User: The target is an antibiotic biosynthesis monooxygenase family protein from an unclassified Frankia, and the binder is a nanobody.

Target sequence: MLAVMRLRVPVGEAEAFRERAERVLAALAGERGYRWARLGRAVDDSGLWVITSEWDGAGAWRRAVSAFAVRLELTPLMVYAVDEPGAFEVLLAHDGVAGAVRRASDLA

Starting nanobody: QLQLVESGGGLVQAGGSLRLSCTASGSADIMGWFRQGPGKEREFVAVIDWDGGIAYYVDSVKGRFTISRDNAKNTLYLQMNSLKSEDTAVYYCAALYLYIGQYWYWGKGTRVTVSS

Modelled complex:
């Protein structure tokens, strides 16, 4: 399962946001079913940030966001949330070294 | 669709108090209060996690406002003390689900007017 969080952050708040986002990524990494995460910022829009992460399934993601360590840092960060879909099945994964891996739909 | 209904707004003198309530038709991962003052953009006021253990406030209301929730009643509260004219706004209840996306659901708002 791929989680994508888009966040609109005022320029004057970017440093505090980044510090909290780094703690969010660290907290997510401690949760069962975690695969990886990325923090990014839009190349042409310094106020638009993204946190992406991949999980062993929707159940793992739901448990992770319910964990105290995650909620502590994530709750205040979500005030910046941009209204968009953010939960995706991973149907195909391609690693530049390992190649492509198909995955079964959890919704079938 | 999640429905949110605010109440408790009104006219109050500076230094006074109000308690806002918001009844939700279901539970959410994060709930919060946002406000929009005359001629201003909507701003964050306070957010609270699903079990009420973690709350976060904008600096301008810290120490004056308290957010809480009663999950048995699906109700969110904002206790507003030591009100200032700057707190005059329409206050919106908001709720967020994380497991399907990052959609804020909004109430219609309740007006708070603080007179000096």
């Amino acid at each position: 399962m791929l989680a994508v969080m888009r966040l609109r952050v005022p320029v004057g708040e970017a440093e505090a946001f980044r510090e909290r986002a780094e703690r969010v990524l660290a907290a997510l990494a401690g949760e069962r079913g975690y695969r990886w995460a990325r923090l990014g910022r839009a190349v042409d829009d310094s106020g638009l940030w993204v946190i992406t992460s991949e999980w062993d399934g929707a159940g793992a993601w739901r448990r992770a966001v319910s964990a105290f360590a995650v909620r502590l840092e994530l709750t205040p960060l979500m005030v910046y949330a941009v209204d968009e879909p953010g939960a995706f099945e991973v149907l195909l994964a391609h690693d530049g070294v390992a190649g492509a891996v198909r995955r079964a739909s959890d919704l079938a | 669709q999640l429905q949110l209904v605010e109440s408790g707004g009104g006219l109050v003198q500076a230094g006074g108090s109000l308690r806002l309530s918001c009844t939700a038709s279901g539970s959410a991962d994060i709930m919060g209060w946002f406000r929009q003052g005359p001629g201003k953009e909507r701003e964050f006021v306070a957010v609270i996690d699903w079990d009420g253990g973690i709350a976060y406030y904008v600096d301008s209301v810290k120490g004056r406002f308290t957010i809480s929730r009663d999950n048995a009643k699906n109700t969110l509260y904002l206790q507003m003390n030591s009100l200032k004219s700057e707190d005059t706004a329409v206050y919106y209840c908001a709720a967020l689900y994380l497991y399907i996306g990052q959609y804020w659901y909004w109430g219609k708002g309740t007006r708070v007017t603080v007179s000096s």

How does this design sit on the target?

Reply: Numbered sequentially along each chain, binder D49 and D51 form salt bridges with target R71. Binder I30, F44, V47, L96 and L98 cover a helical patch around target M78 and V79, while binder Q102, Y103 and W104 reach the target's D83–P85 loop. All structures and binding outcomes here are computed, and none has been checked by experiment.

User: Does D49L with Y97N hurt binding?

Reply: No, it is predicted to help. L49 trades a salt bridge for packing against target F68, R71 and T75, while binder D29 picks up a salt bridge to R71, which may compensate. Position 97 has no lasting contact before or after, but the mutations' effects cannot be separated. This variant becomes the reference, the design to build on and beat.

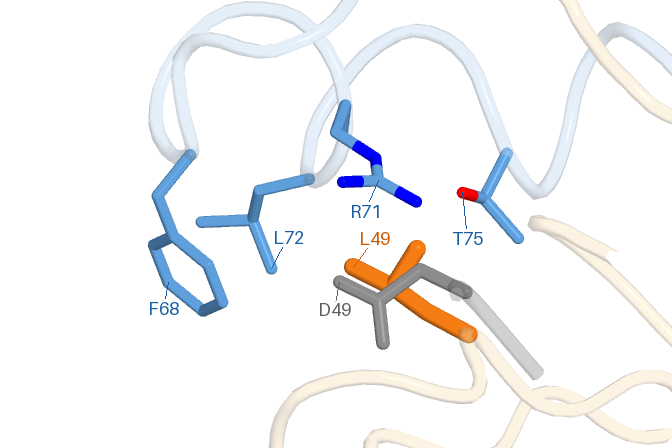
D49L beside target F68, R71 and T75, with the old side chain gray, the new one orange and target residues blue. These views use one predicted model apiece and draw its polar contacts as dashes; the text goes by what most predictions agree on, which may be fewer bonds.

User: Is the I30H, Y56W variant a stronger or weaker binder than the reference?

Reply: A much weaker one, by prediction. H30 hydrogen-bonds to target T75 but loses isoleucine's contact with M78. W56 still lies against target T75 and P76, without tyrosine's hydrogen bond to the L72 backbone. Either loss could matter.

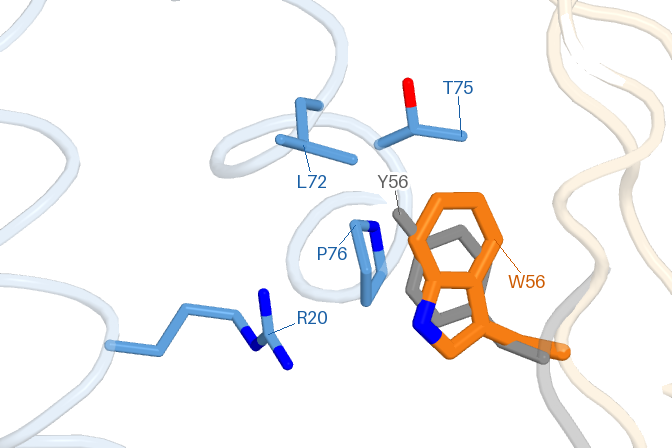
Y56W beside target L72, T75 and P76.

User: With V47D, L49G, I54L and L96E, would the complex be more or less stable?

Reply: Far less stable in the model, and the pose shifts. D47 leaves target V79 for R71 and T75, G49 only grazes R71, and E96 loses target M78. L54 keeps target F68. New polar bonds to R71 apparently cannot replace so much hydrophobic packing.

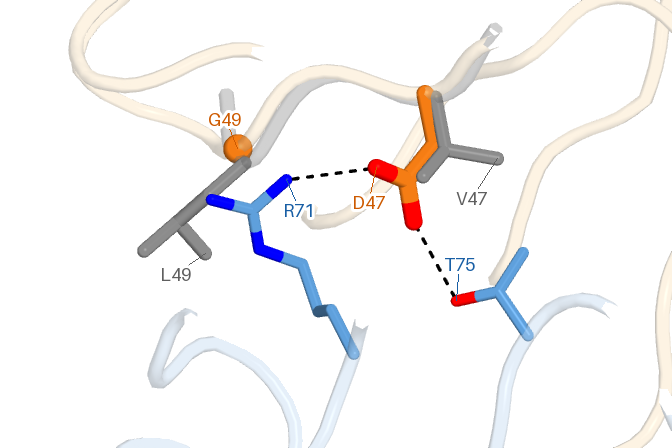
V47D and L49G near target R71 and T75, with the old binder laid onto the new pose.

User: Does the I100G, Q102N, Y103H variant show enhanced affinity?

Reply: Yes, predicted affinity is enhanced. The shorter N102 hydrogen-bonds to the target backbone at V4 and E84, where glutamine's side chain reaches R6. H103 exchanges tyrosine's broader loop packing for a hydrogen bond to target D83, and G100 gives up only a faint touch on target A87. Better polar pairing may explain the gain. All three carry forward.

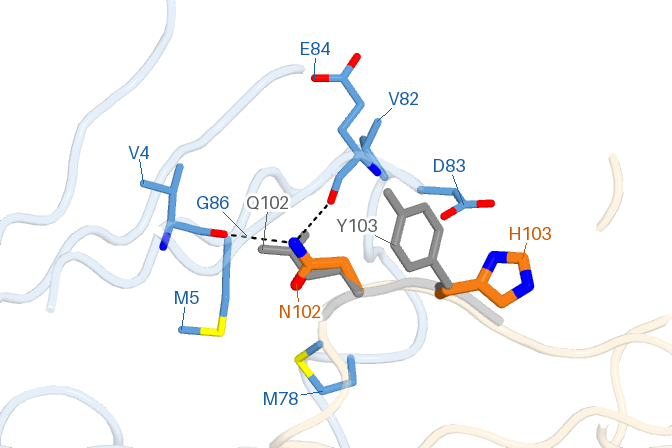
Q102N and Y103H with target V4, M5, D83 and E84.

User: Is complex formation favored or disfavored by L49D with Y99F?

Reply: Strongly disfavored, the prediction says. D49 regains its salt bridge to target R71 but loses F68, while F99 adds target W61 to its R62 contact. Elsewhere, binder D29 lets go of target R71 and binder F34 of target V79, which may outweigh the gains. The reference stays.

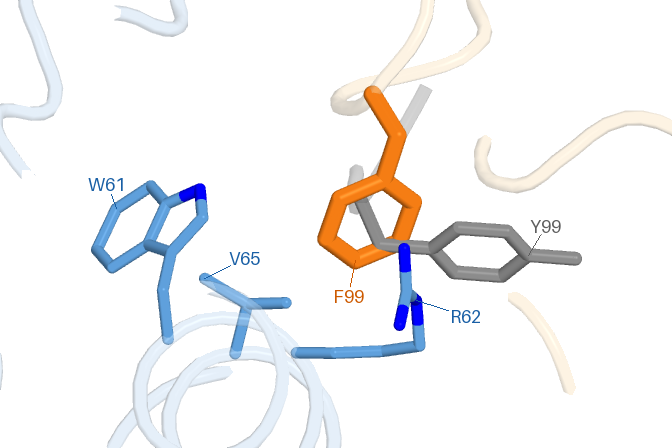
Y99F beside target W61, R62 and V65.

User: Do L49D and Y99F hurt binding when joined by G52N and G100I?

Reply: No, together they are predicted to help, giving a new reference. D49 bonds to target R71 and T75, and this time binder D29 keeps its salt bridge. N52 reaches target F68, which glycine does not, and F99 rests on target A58, W61 and R62. I100 merely brushes target G86 and A87. The reversal traces to G52N, G100I or both.

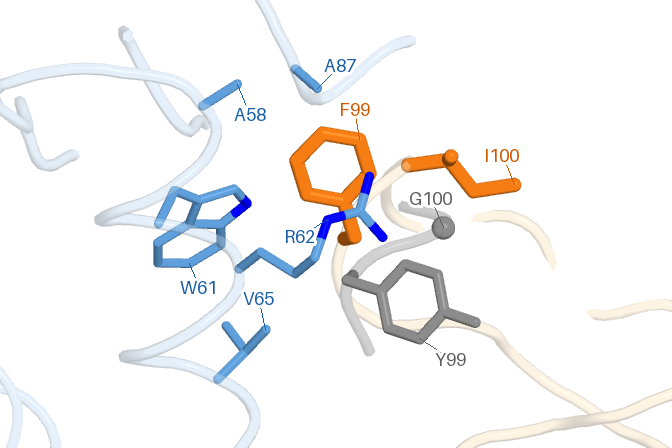
Y99F and G100I with target A58, W61, R62 and A87.

User: Which describes the I30W, D49W, Y56W variant, stronger or weaker?

Reply: Far weaker, as modeled. W30 loses target M78, W49 gives up the polar bonds to target R71 and T75, and W56 drops the hydrogen bond to target L72. Three bulky rings probably fit this surface poorly.

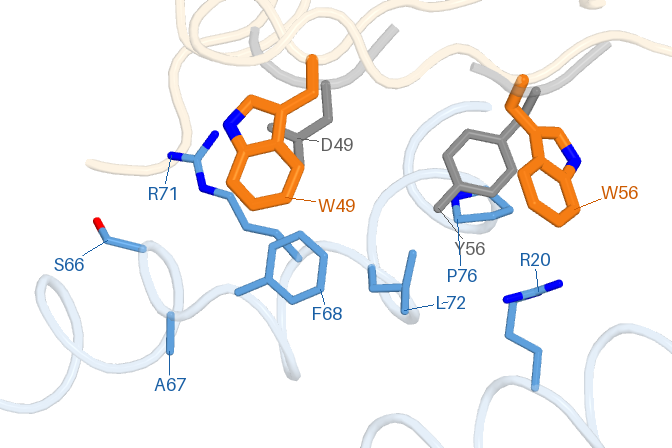
D49W and Y56W among target R20, F68, R71 and P76.

User: Would I54V, Y56F, L96D and L98K make the complex more or less stable?

Reply: Much less stable, by prediction. The binder cannot be placed reliably, so its new contacts are unknown. In the reference, both leucines touch target M78, and burying charges there is plausibly costly. F56 also lacks the hydroxyl that bonds to target L72.

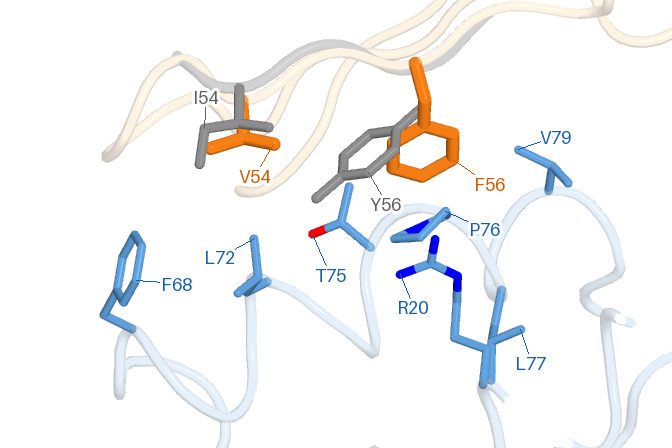
Y56F and I54V laid onto the earlier pose, near target F68, L72 and P76.

User: Do V47D, Y56N and G101R enhance affinity?

Reply: No, computed affinity is greatly diminished, and no trustworthy binding arrangement emerges. A charge replaces the valine against target V79, the ring on target T75 and P76 disappears, and a long arginine replaces a glycine near target M78 and G86. Any of these might be responsible.

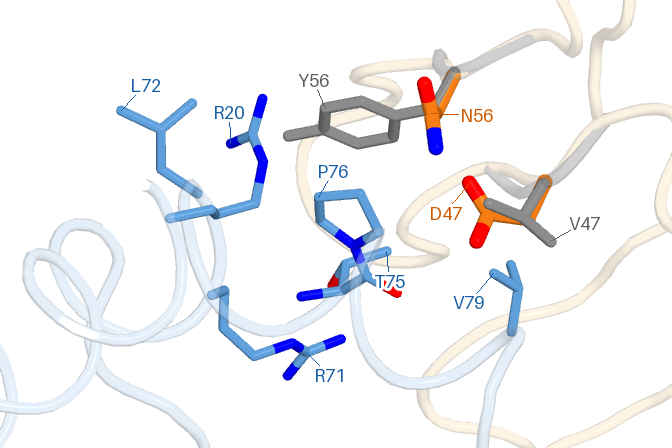
Y56N and V47D laid onto the earlier pose, near target T75, P76 and V79.

User: Do Y56R and L98G favor or disfavor the complex?

Reply: They heavily disfavor it in the model. R56 loses the bond to target L72 but finds a salt bridge to E13 and hydrogen bonds to P76 and Y80. G98 forfeits all of leucine's packing on target V65, R71, L74 and M78, which those new bonds seem unable to offset.

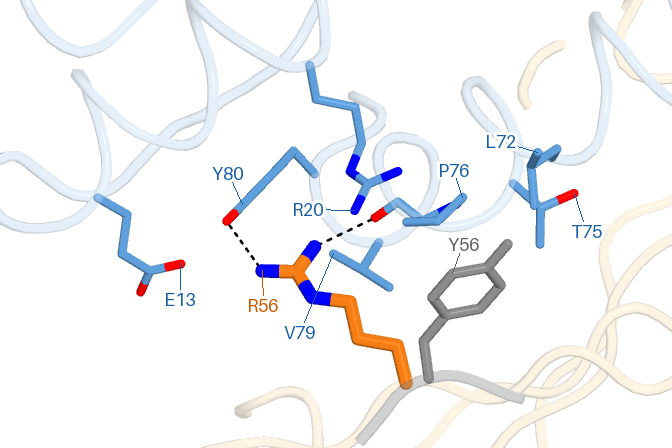
Y56R with target E13, P76 and Y80.

User: Does combining D29E, W50T, F99Y and N102E hurt binding?

Reply: Yes, it is expected to hurt. E29 keeps the charge yet loses the salt bridge to target R71, suggesting that length matters. E102 lies against target M5 and M78 without asparagine's hydrogen bonds. Y99 moves from target A58 and W61 toward V65 and S66, and T50 loses only a glancing contact.

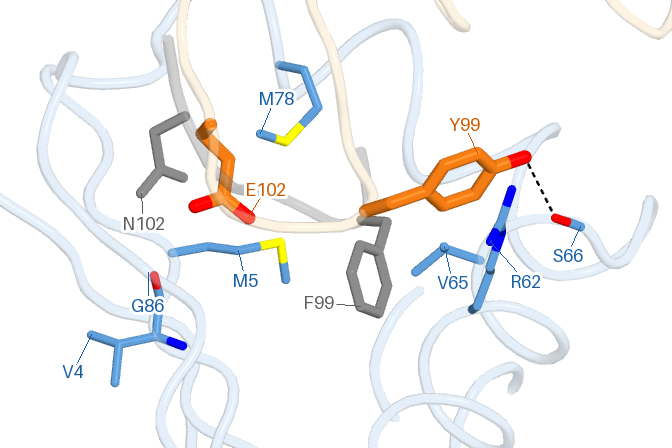
N102E and F99Y with target M5, R62, S66 and M78.

User: Is the D29L, D49I, D51E, N102F variant stronger or weaker than the reference?

Reply: Its predicted binding is far weaker. Of three salt bridges to target R71, only that from binder position 51 survives. F102 touches target V4, M5, W61, M78 and G86, but its ring cannot make asparagine's hydrogen bonds. The added packing seems a poor trade for these polar links.

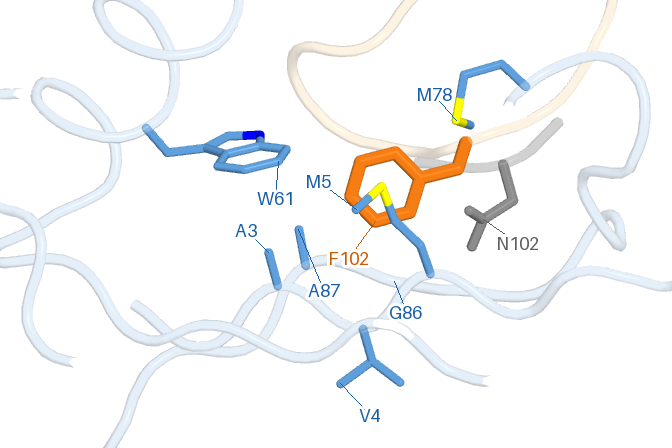
N102F among target V4, M5, W61 and M78.

User: If L96M, F99Y, G101N and N102Q go in, is the complex more or less stable?

Reply: About equally stable, as computed, so the reference stays. M96 keeps target M78, Y99 preserves phenylalanine's contacts, and N101 only skims the target loop. Q102 swaps hydrogen bonds for packing on target M5 and M78, perhaps balanced by a new backbone bond between binder I100 and target A87.

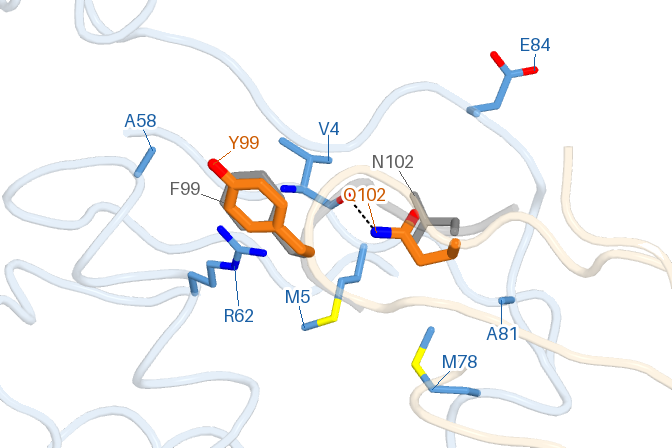
N102Q and F99Y with target M5, A58, R62 and M78.

User: Does the D29W, F99V, N102I variant have higher affinity?

Reply: No, predicted affinity is lower. W29 spreads across target R71, L74, T75 and M78 but sacrifices the salt bridge. The smaller V99 holds only target R62, and I102 replaces hydrogen bonds with packing on target M5 and M78. Binder I30 also loses target M78.

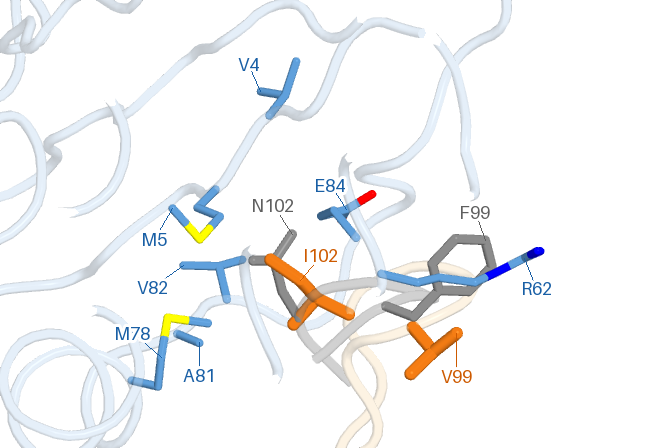
N102I and F99V with target M5, R62 and M78.

User: Is complex formation favored by D51L, F99L and W104Y?

Reply: No, the model disfavors it. L51 exchanges its salt bridge to target R71 for contact with S66, and L99 keeps target R62 but loses A58 and W61. Y104 reproduces tryptophan's contacts with target M78, so the other two mutations are likelier causes.

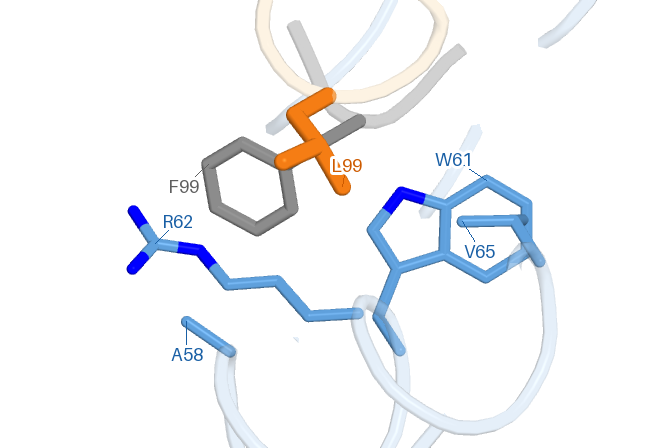
F99L beside target A58, W61 and R62.

User: Do I30V, F99Y, G101S and N102Q hurt binding?

Reply: Yes, they are predicted to. The shorter V30 keeps target T75 but misses M78, Y99 stops packing on target A58 and W61, and S101 makes only light contact. Q102 again lacks asparagine's hydrogen bonds. Since F99Y and N102Q also appear in the variant that ties, I30V is a plausible cause, though it is not isolated.

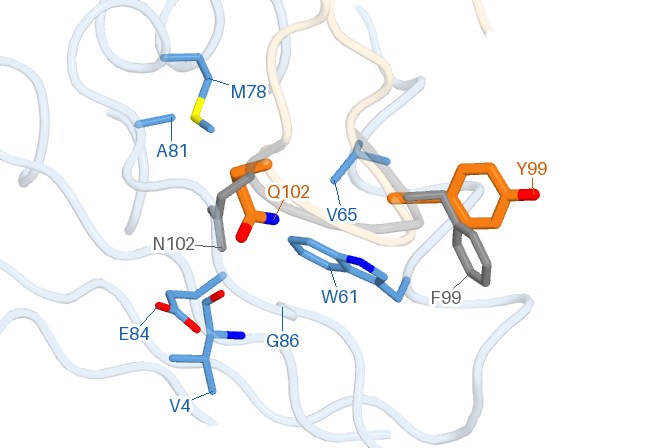
N102Q and F99Y with target W61, M78, A81 and E84.

User: Do I30E, D49E and G101Y give a stronger binder or a weaker one?

Reply: A far weaker one is expected, with a placement too uncertain for reading contacts. E30 puts a charge where isoleucine meets target T75 and M78, E49 lengthens a partner of target R71, and Y101 adds bulk in place of glycine. Which matters most is unclear.

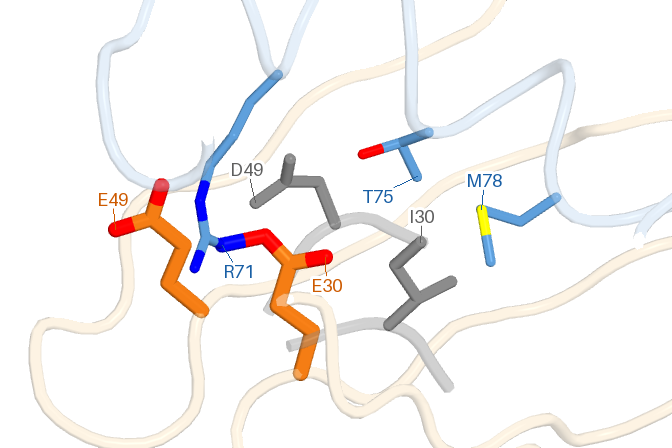
I30E and D49E laid onto the earlier pose, near target R71, T75 and M78.

User: Which design is best overall?

Reply: The reference formed by L49D, G52N, Y99F and G100I, which is predicted to bind far better than the start, with a confidently modeled interface. Positions 49 and 100 are back to their original residues, leaving G52N, Y97N, Y99F, Q102N and Y103H as the net mutations.

Final sequence: QLQLVESGGGLVQAGGSLRLSCTASGSADIMGWFRQGPGKEREFVAVIDWDNGIAYYVDSVKGRFTISRDNAKNTLYLQMNSLKSEDTAVYYCAALNLFIGNHWYWGKGTRVTVSS

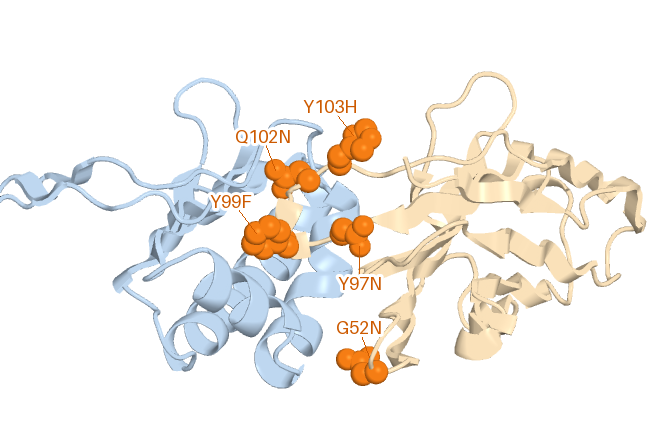
The whole final complex, with the target pale blue, the binder pale orange and side chains that differ from the start as orange spheres.

User: What does this target want from a binder?

Reply: The mutations come in groups, so individual roles are inferred. The predictions favor short acidic side chains around target R71, supplied by binder D29, D49 and D51, although leucine can serve at 49. They also favor hydrophobic cover: binder I30, L96 and L98 on target M78, and binder F34, F44 and V47 on target V79. Methionine appears tolerable at 96.

Around that core, they favor binder Y56 with its bond to target L72, N52 and I54 against target F68, and an aromatic ring at 99 against target A58, W61 and R62. Binder N102, H103 and W104 add hydrogen bonds to target V4 and E84, D83, and M78 respectively.

Predicted binding suffers in variants that put charges on the hydrophobic patch, shorten I30 or L98, replace Y56, or trade several polar bonds for bulk.